Designing a minibinder for the edge of an acetyltransferase sheet

An exposed β-strand edge poses two chemical problems: its backbone needs hydrogen-bond partners, and its side chains mix greasy and charged groups at close quarters. The edge here belonged to a GNAT family N-acetyltransferase from Bacillota, and the binder had 63 residues. All structures and binding outcomes were predicted, and none was measured.

Target sequence: MKGVDLLRLFIERTNPKDAEKLWKIQRRAFLDDFKKYQDPMNPYNETLERLKEKIHDFIYYTIYIDELIIGGADIRKKSQTHYRLNRIYIDPTYQNKGYGFNAIKFIEESLPNASIWDLDTPHLSFSNQHLYEKLGYKKVGEHKISEKLTLIDYMKKI

Starting binder: MKKIDFDEEKLRELLKKGLRKQARKTILKTLDKNPNAKSGTYKITNPEDPEDGIIFGEVEVEE

A model of the two together, with the target as the first chain:
Amino acid sequence: MKGVDLLRLFIERTNPKDAEKLWKIQRRAFLDDFKKYQDPMNPYNETLERLKEKIHDFIYYTIYIDELIIGGADIRKKSQTHYRLNRIYIDPTYQNKGYGFNAIKFIEESLPNASIWDLDTPHLSFSNQHLYEKLGYKKVGEHKISEKLTLIDYMKKI
Amino acid sequence: MKKIDFDEEKLRELLKKGLRKQARKTILKTLDKNPNAKSGTYKITNPEDPEDGIIFGEVEVEE
Repeated sequence: MKGVDLLRLFIERTNPKDAEKLWKIQRRAFLDDFKKYQDPMNPYNETLERLKEKIHDFIYYTIYIDELIIGGADIRKKSQTHYRLNRIYIDPTYQNKGYGFNAIKFIEESLPNASIWDLDTPHLSFSNQHLYEKLGYKKVGEHKISEKLTLIDYMKKI
Repeated sequence: MKKIDFDEEKLRELLKKGLRKQARKTILKTLDKNPNAKSGTYKITNPEDPEDGIIFGEVEVEE
């Protein structure tokens, strides 16, 4: 274990006025995925207007380190006990530093009535798969989107 | 290990007013005064919306 920095992570409901900032982060975060899978439904292609709708209609969180926005998360409530991590993204500058792991952990701990969580991730996104398995998620299936993209289905029971 | 004493009433009022930046700054000031406090996850909830709030804590990251 190397030396570590102690930073202050904040997660809060997204202020609609930050939509453009989050949209730009989302585009940066999904660019490589879009190039790899060539999926027209990739979040890289999401419009600012659609992102604003999601912020309004769903449980959308902004992820901060201190006062800096570094990413966002889109959470879907399926029932009183079942939630979906529909999307999480971290600015590439801050990826692979443990922020995503901690953000998911904080969100899950903040919703103690949630006994079931589900998510999907692309089949070739091995670091994401490892991240979710480290958080206690288990593969429960997969579904093919295209010749280039299969989504791996994960579920966590708490 | 000593618990951090956040001014939760003030933070809840700031959340009700939509003043989340001020709430974060208030939390940061408290954390700055308590550098050896117990790590963990904290949540301050908007009393008018249980799914609205600030979830926060100190995290270790590698450089």

The binder's second strand paired with the target strand from D5 to I11. Its second helix covered target R8, F10 and E12, while side chains on the sheet's opposite face met the target helix bearing F106. Every mutation below was in the binder, and each mutant was compared with the baseline, the best design up to then.

Mutant 1. In K43Y/F56→I/E58→D's starting context, K43 had hydrogen-bonded to the backbone of target S110, F56 had packed on target F10, and E58 had lain against target L6 and R8. With K43→Y and both strand mutations in place, the modelled interface deteriorated sharply. No reliable pose emerged, leaving the three mutations inseparable.

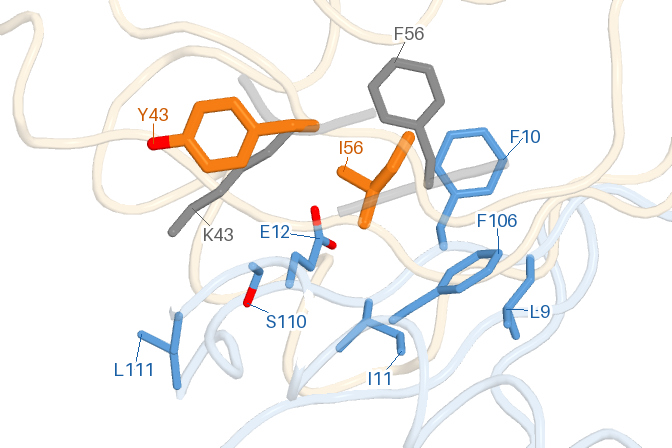
K43→Y/F56→I overlaid on the baseline pose near target F10 and S110, with old side chains gray, new ones orange and target residues blue. Each close-up shows one of several predicted models, with close polar atoms joined by dashes; the text counts only contacts that most of the models share.

Mutant 2. L28→M/E58→S/V59→I changed a helix residue touching target R8, F10, D66 and E67, the strand residue beside target L6 and R8, and a valine against target L7, L9, N102 and F106. Predicted binding improved, making this the baseline. M28 kept most of leucine's contacts, S58 only grazed the target, and I59 held its backbone bond to target L7 while reaching Y99. The extra carbon may have filled that hydrophobic groove better, though it was not tested alone.

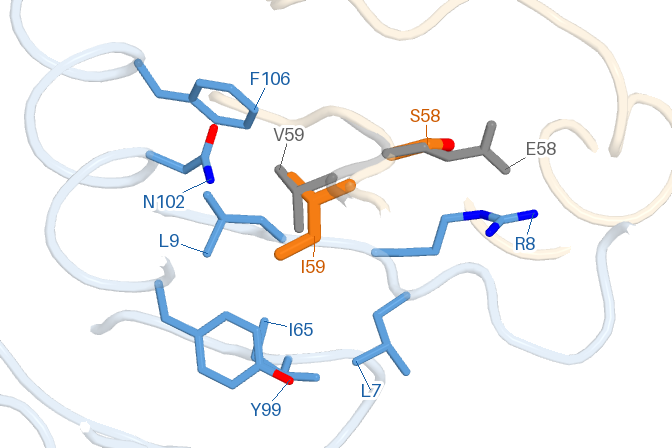
V59→I/E58→S with target L7, R8, Y99 and N102.

Mutant 3. Q22→K/T41→V/E51→D replaced a glutamine with no steady contact, a threonine that packed on target F106 and hydrogen-bonded to E109, and a glutamate paired with target K77. Predicted binding was essentially unchanged, and the baseline stayed. V41 kept the packing without the hydroxyl, and D51 brushed target R13. Either the lost polar bonds mattered little or the effects cancelled.

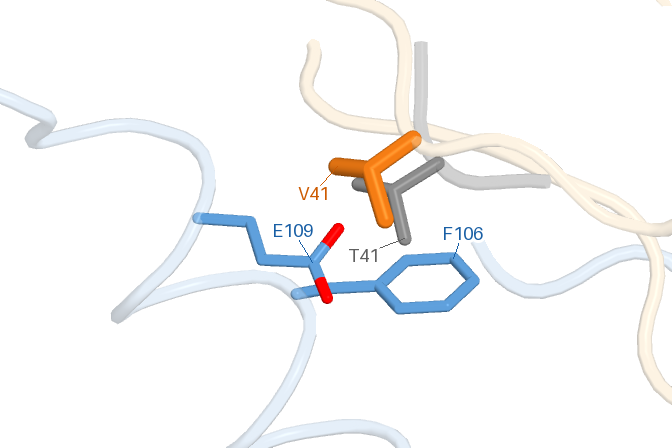
T41→V beside target F106 and E109.

Mutant 4. K25→R/I27→L/E60→P altered light contacts with target E67 (K25) and L6 (E60), plus I27's packing on target F10. The modelled interface deteriorated, although R25 gained a salt bridge to target E67 and L27 still met F10. Proline lacks a backbone NH and may have strained the pairing strand.

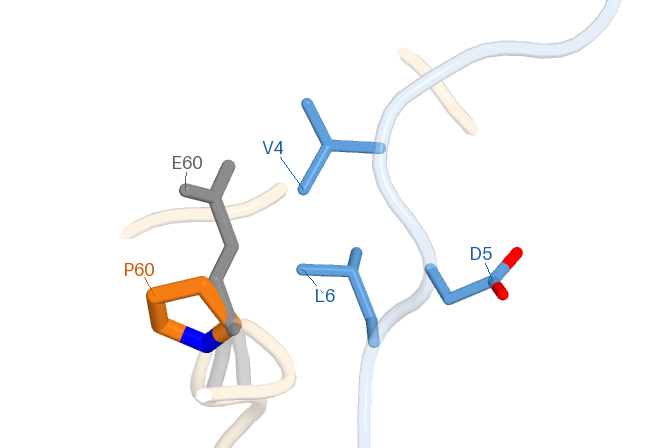
E60→P alongside target V4, D5 and L6.

Mutant 5. R24→K/F56→H/I59→M involved an arginine that packed on target F10 and Y64 and salt-bridged E12, along with F56 on target F10 and I59 in the groove. Predicted binding was greatly reduced, with no dependable pose. Shortening the arginine and making the ring polar may both have disturbed the cover over target F10.

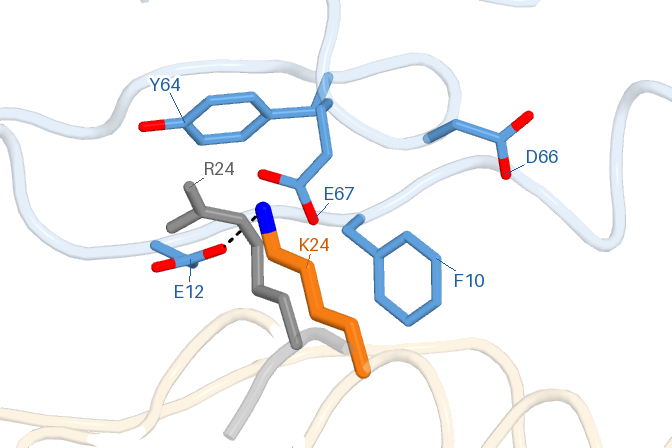
R24→K near target F10, E12 and Y64.

Mutant 6. Before M28→H/I55→Y/F56→L, M28 and F56 both touched target F10, while I55 bonded to the backbone of target I11 and packed against Y61, F106 and S110. The modelled interface deteriorated severely, and the binder had no settled position. Tyrosine may have been too bulky, or the packing around target F10 too altered.

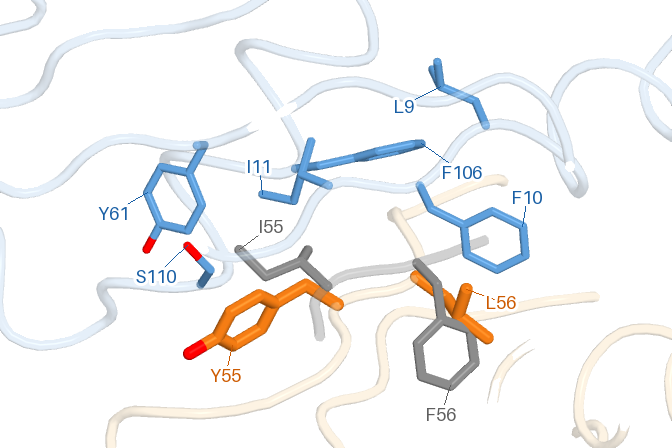
I55→Y/F56→L with target F10, I11, Y61 and F106.

Mutant 7. I27→T/M28→F/P35→D swapped two helix residues resting on target F10 and a proline grazing target L6. A large drop in predicted binding followed, and no trustworthy pose remained. F56 was intact here, so the helix side of the patch may have mattered too, although losing proline could also have loosened the loop.

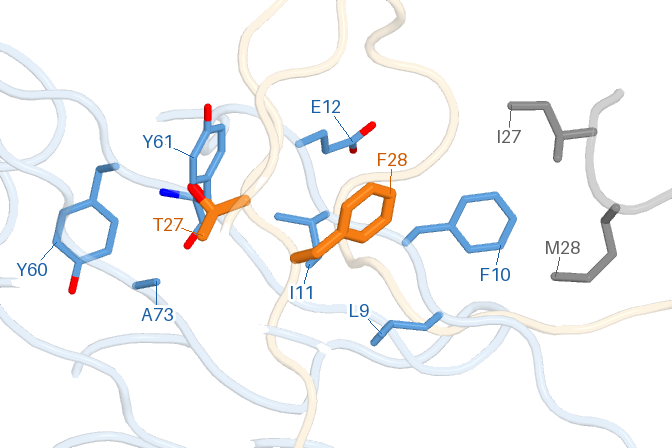
M28→F/I27→T overlaid on the baseline pose near target F10 and E12.

Mutant 8. N34→H/D49→N/E51→D changed two loop residues without steady contacts and the partner of target K77. The modelled interface improved, and all three were carried forward. H34 and D51 lightly touched target L6 and R13, respectively, while N49 made no lasting contact. These contacts did not explain the gain, and D51 had also appeared in the neutral mutant 3.

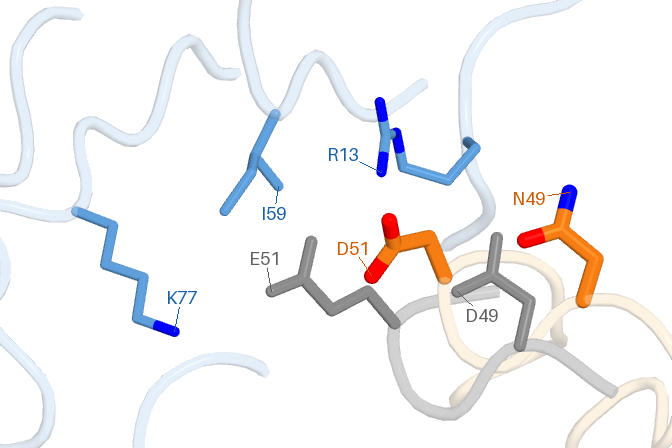
E51→D/D49→N near target R13 and K77.

Mutant 9. T41→V/E48→D/G53→Q replaced the threonine on target F106 and E109, a glutamate with no regular partner, and a glycine skimming target I11 to R13. Predicted binding improved again, giving a new baseline. V41 retained its packing, Q53 also brushed target Y61, and D51 now salt-bridged target R13, although I54 left target F10. The mutations may have settled the loop so that this charge pair could form.

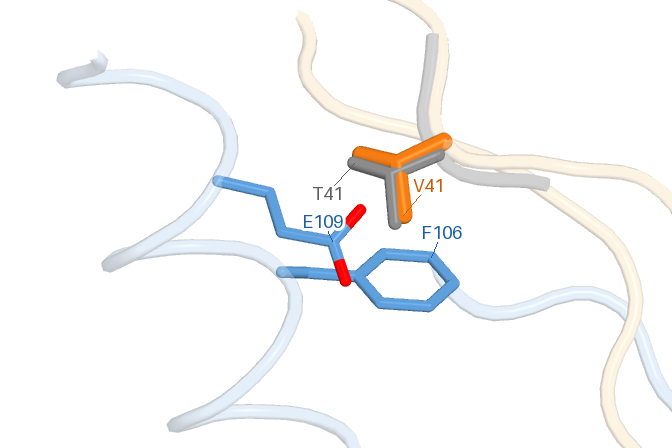
T41→V against target F106 and E109.

Mutant 10. I4→V/S39→G/G40→Q affected loop residues with no steady hold on the target. The modelled interface was about as good as before, so none was kept. G39 made a backbone hydrogen bond to target K105 and Q40 grazed target F106, additions perhaps too peripheral to matter.

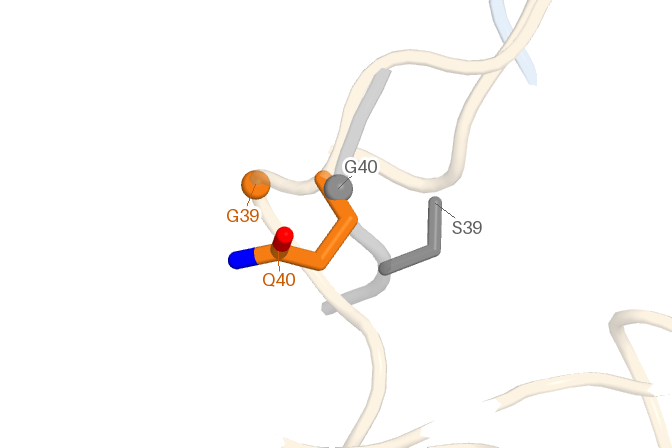
S39→G/G40→Q with the old binder overlaid on the new pose and no target residue close enough to draw.

Mutant 11. In L19→D/G40→Q/E62→K, only E62 had touched the target, lightly, at G3 and V4. Predicted binding held level and the baseline stood. K62 brushed target K97, Q40 skimmed F106, and S39 gained a backbone bond to target K105. The fringe seemed to tolerate even a charge reversal.

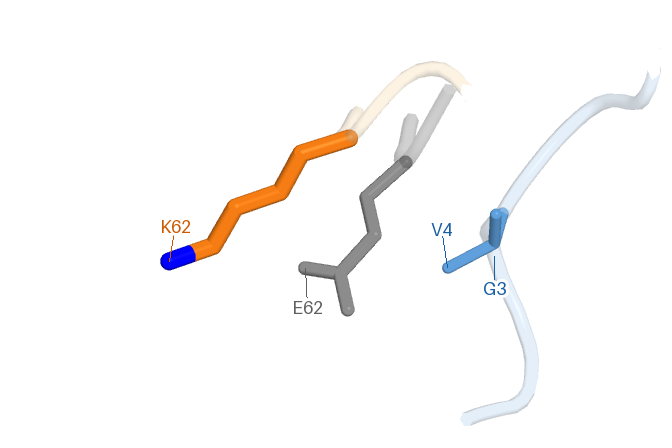
E62→K near target G3 and V4.

Mutant 12. L31→T/F56→L/I59→L altered packing on target R8, on F10 and in the L7 groove, respectively. Predicted binding fell steeply, with no convincing pose. Leucine preserved hydrophobicity at 56 and 59, so shape may have counted, but the smaller, polar T31 was also a suspect.

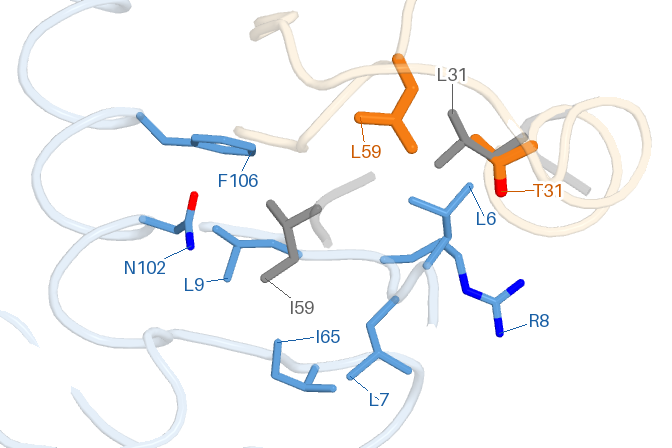
I59→L/L31→T overlaid on the baseline pose near target L7, R8 and F106.

Mutant 13. Q53→R/F56→M/E63→D changed a glutamine grazing target I11 to R13 and Y61, the ring on target F10, and an acid close to the like-charged target D5. The modelled interface deteriorated drastically, yielding no credible pose. Every replacement of F56 had now coincided with this result, suggesting that its ring was needed, though it was never mutated alone.

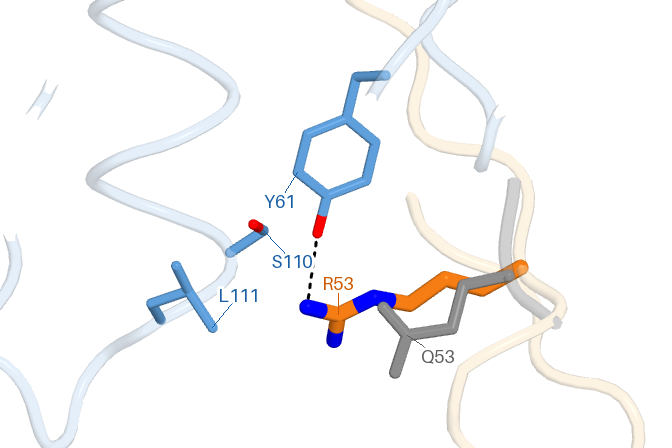
Q53→R near target Y61, S110 and L111.

Mutant 14. D51→L/S58→E/I59→V removed the partner of target R13 and restored two starting residues, replacing a lightly touching serine and an isoleucine that by now contacted target L7, L9, Y99, N102 and F106. Predicted binding was much reduced. E58 salt-bridged target R8, but L51 only grazed R13, and V59 missed L9 and Y99. The new charge pair apparently could not offset those losses.

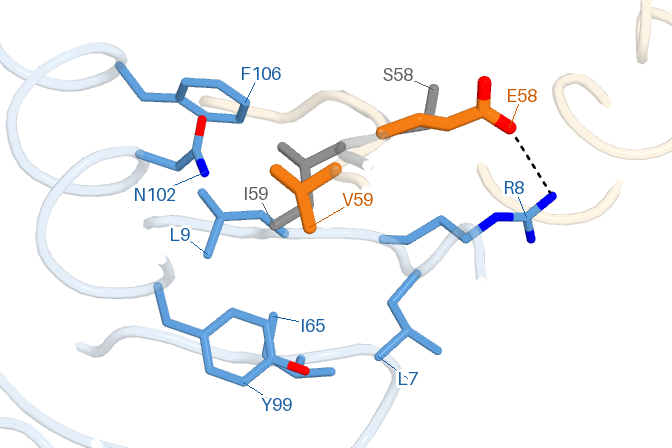
I59→V/S58→E with target L7, R8, L9 and Y99.

Mutant 15. D51→L/I55→L/E60→Q changed the same aspartate, the isoleucine against target I11, Y61, F106 and S110, and a glutamate lying on target V4 and L6. The modelled interface deteriorated. L55 kept its backbone bond but traded target Y61 and F106 for I107, Q60 made only faint contact, and the bridge to target R13 vanished again. Either that loss or leucine's different branching could have been responsible.

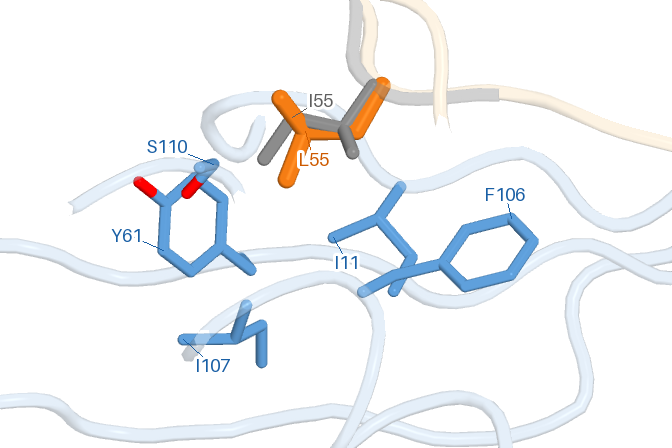
I55→L among target I11, Y61, F106 and I107.

Mutant 16. R24→H/P35→L/I59→Y replaced the arginine on target F10, E12 and Y64, the proline near target L6, and the groove isoleucine. Predicted binding dropped heavily. H24 had a hydrogen bond to target E12 in place of the salt bridge and lost Y64. Y59 touched target G98 but left Y99 and F106, perhaps because its ring fitted the groove poorly.

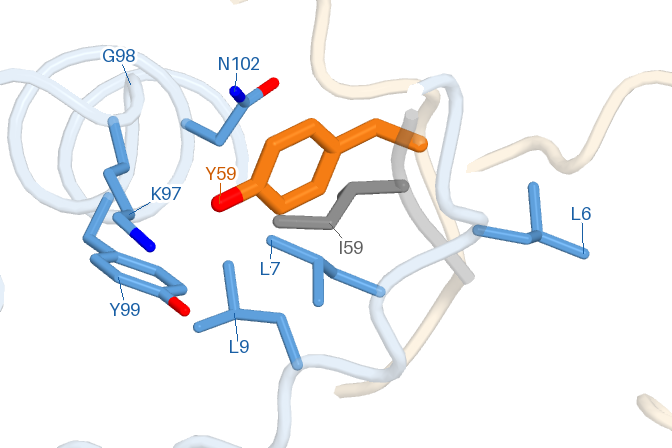
I59→Y with target L7, L9, G98, Y99 and N102.

The best design overall was mutant 9, which also carried the mutations from mutants 2 and 8. Its modelled interface was confident and far better than the starting one.

Final binder: MKKIDFDEEKLRELLKKGLRKQARKTIMKTLDKHPNAKSGVYKITNPDNPDDQIIFGSIEVEE

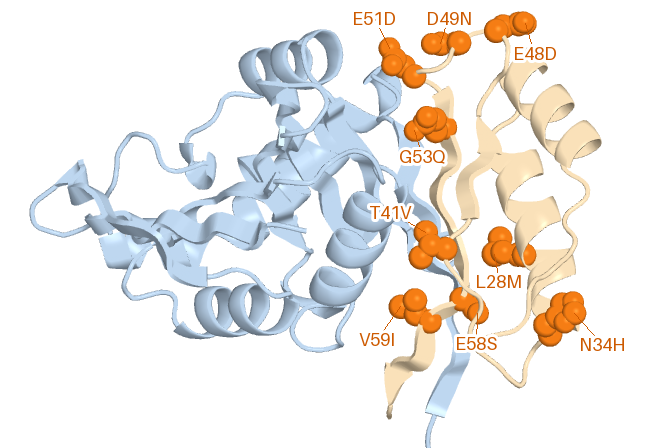
The final complex, with the target pale blue, the binder pale orange and side chains that differ from the start as orange spheres.

The predictions favored a binder strand whose residues 55, 57, 59 and 61 paired with the backbone of target I11, L9, L7 and D5. Toward the target helix, they favored β-branched hydrophobic side chains, especially isoleucine at 55 and 59. On the other face, they favored enclosing target F10 with aromatic F56 and flexible or aliphatic M28 and I27. Complementary charges ringed this core, with binder R24, D32 and D51 meeting target E12, R8 and R13.

Because mutations came in groups, these preferences remained inferences. The changes to avoid, on these predictions, were replacing F56, putting rings at 28, 55 or 59, shortening R24, removing the acid at 51 and placing proline in the pairing strand. Extra salt bridges did not rescue mutants that also altered the strand.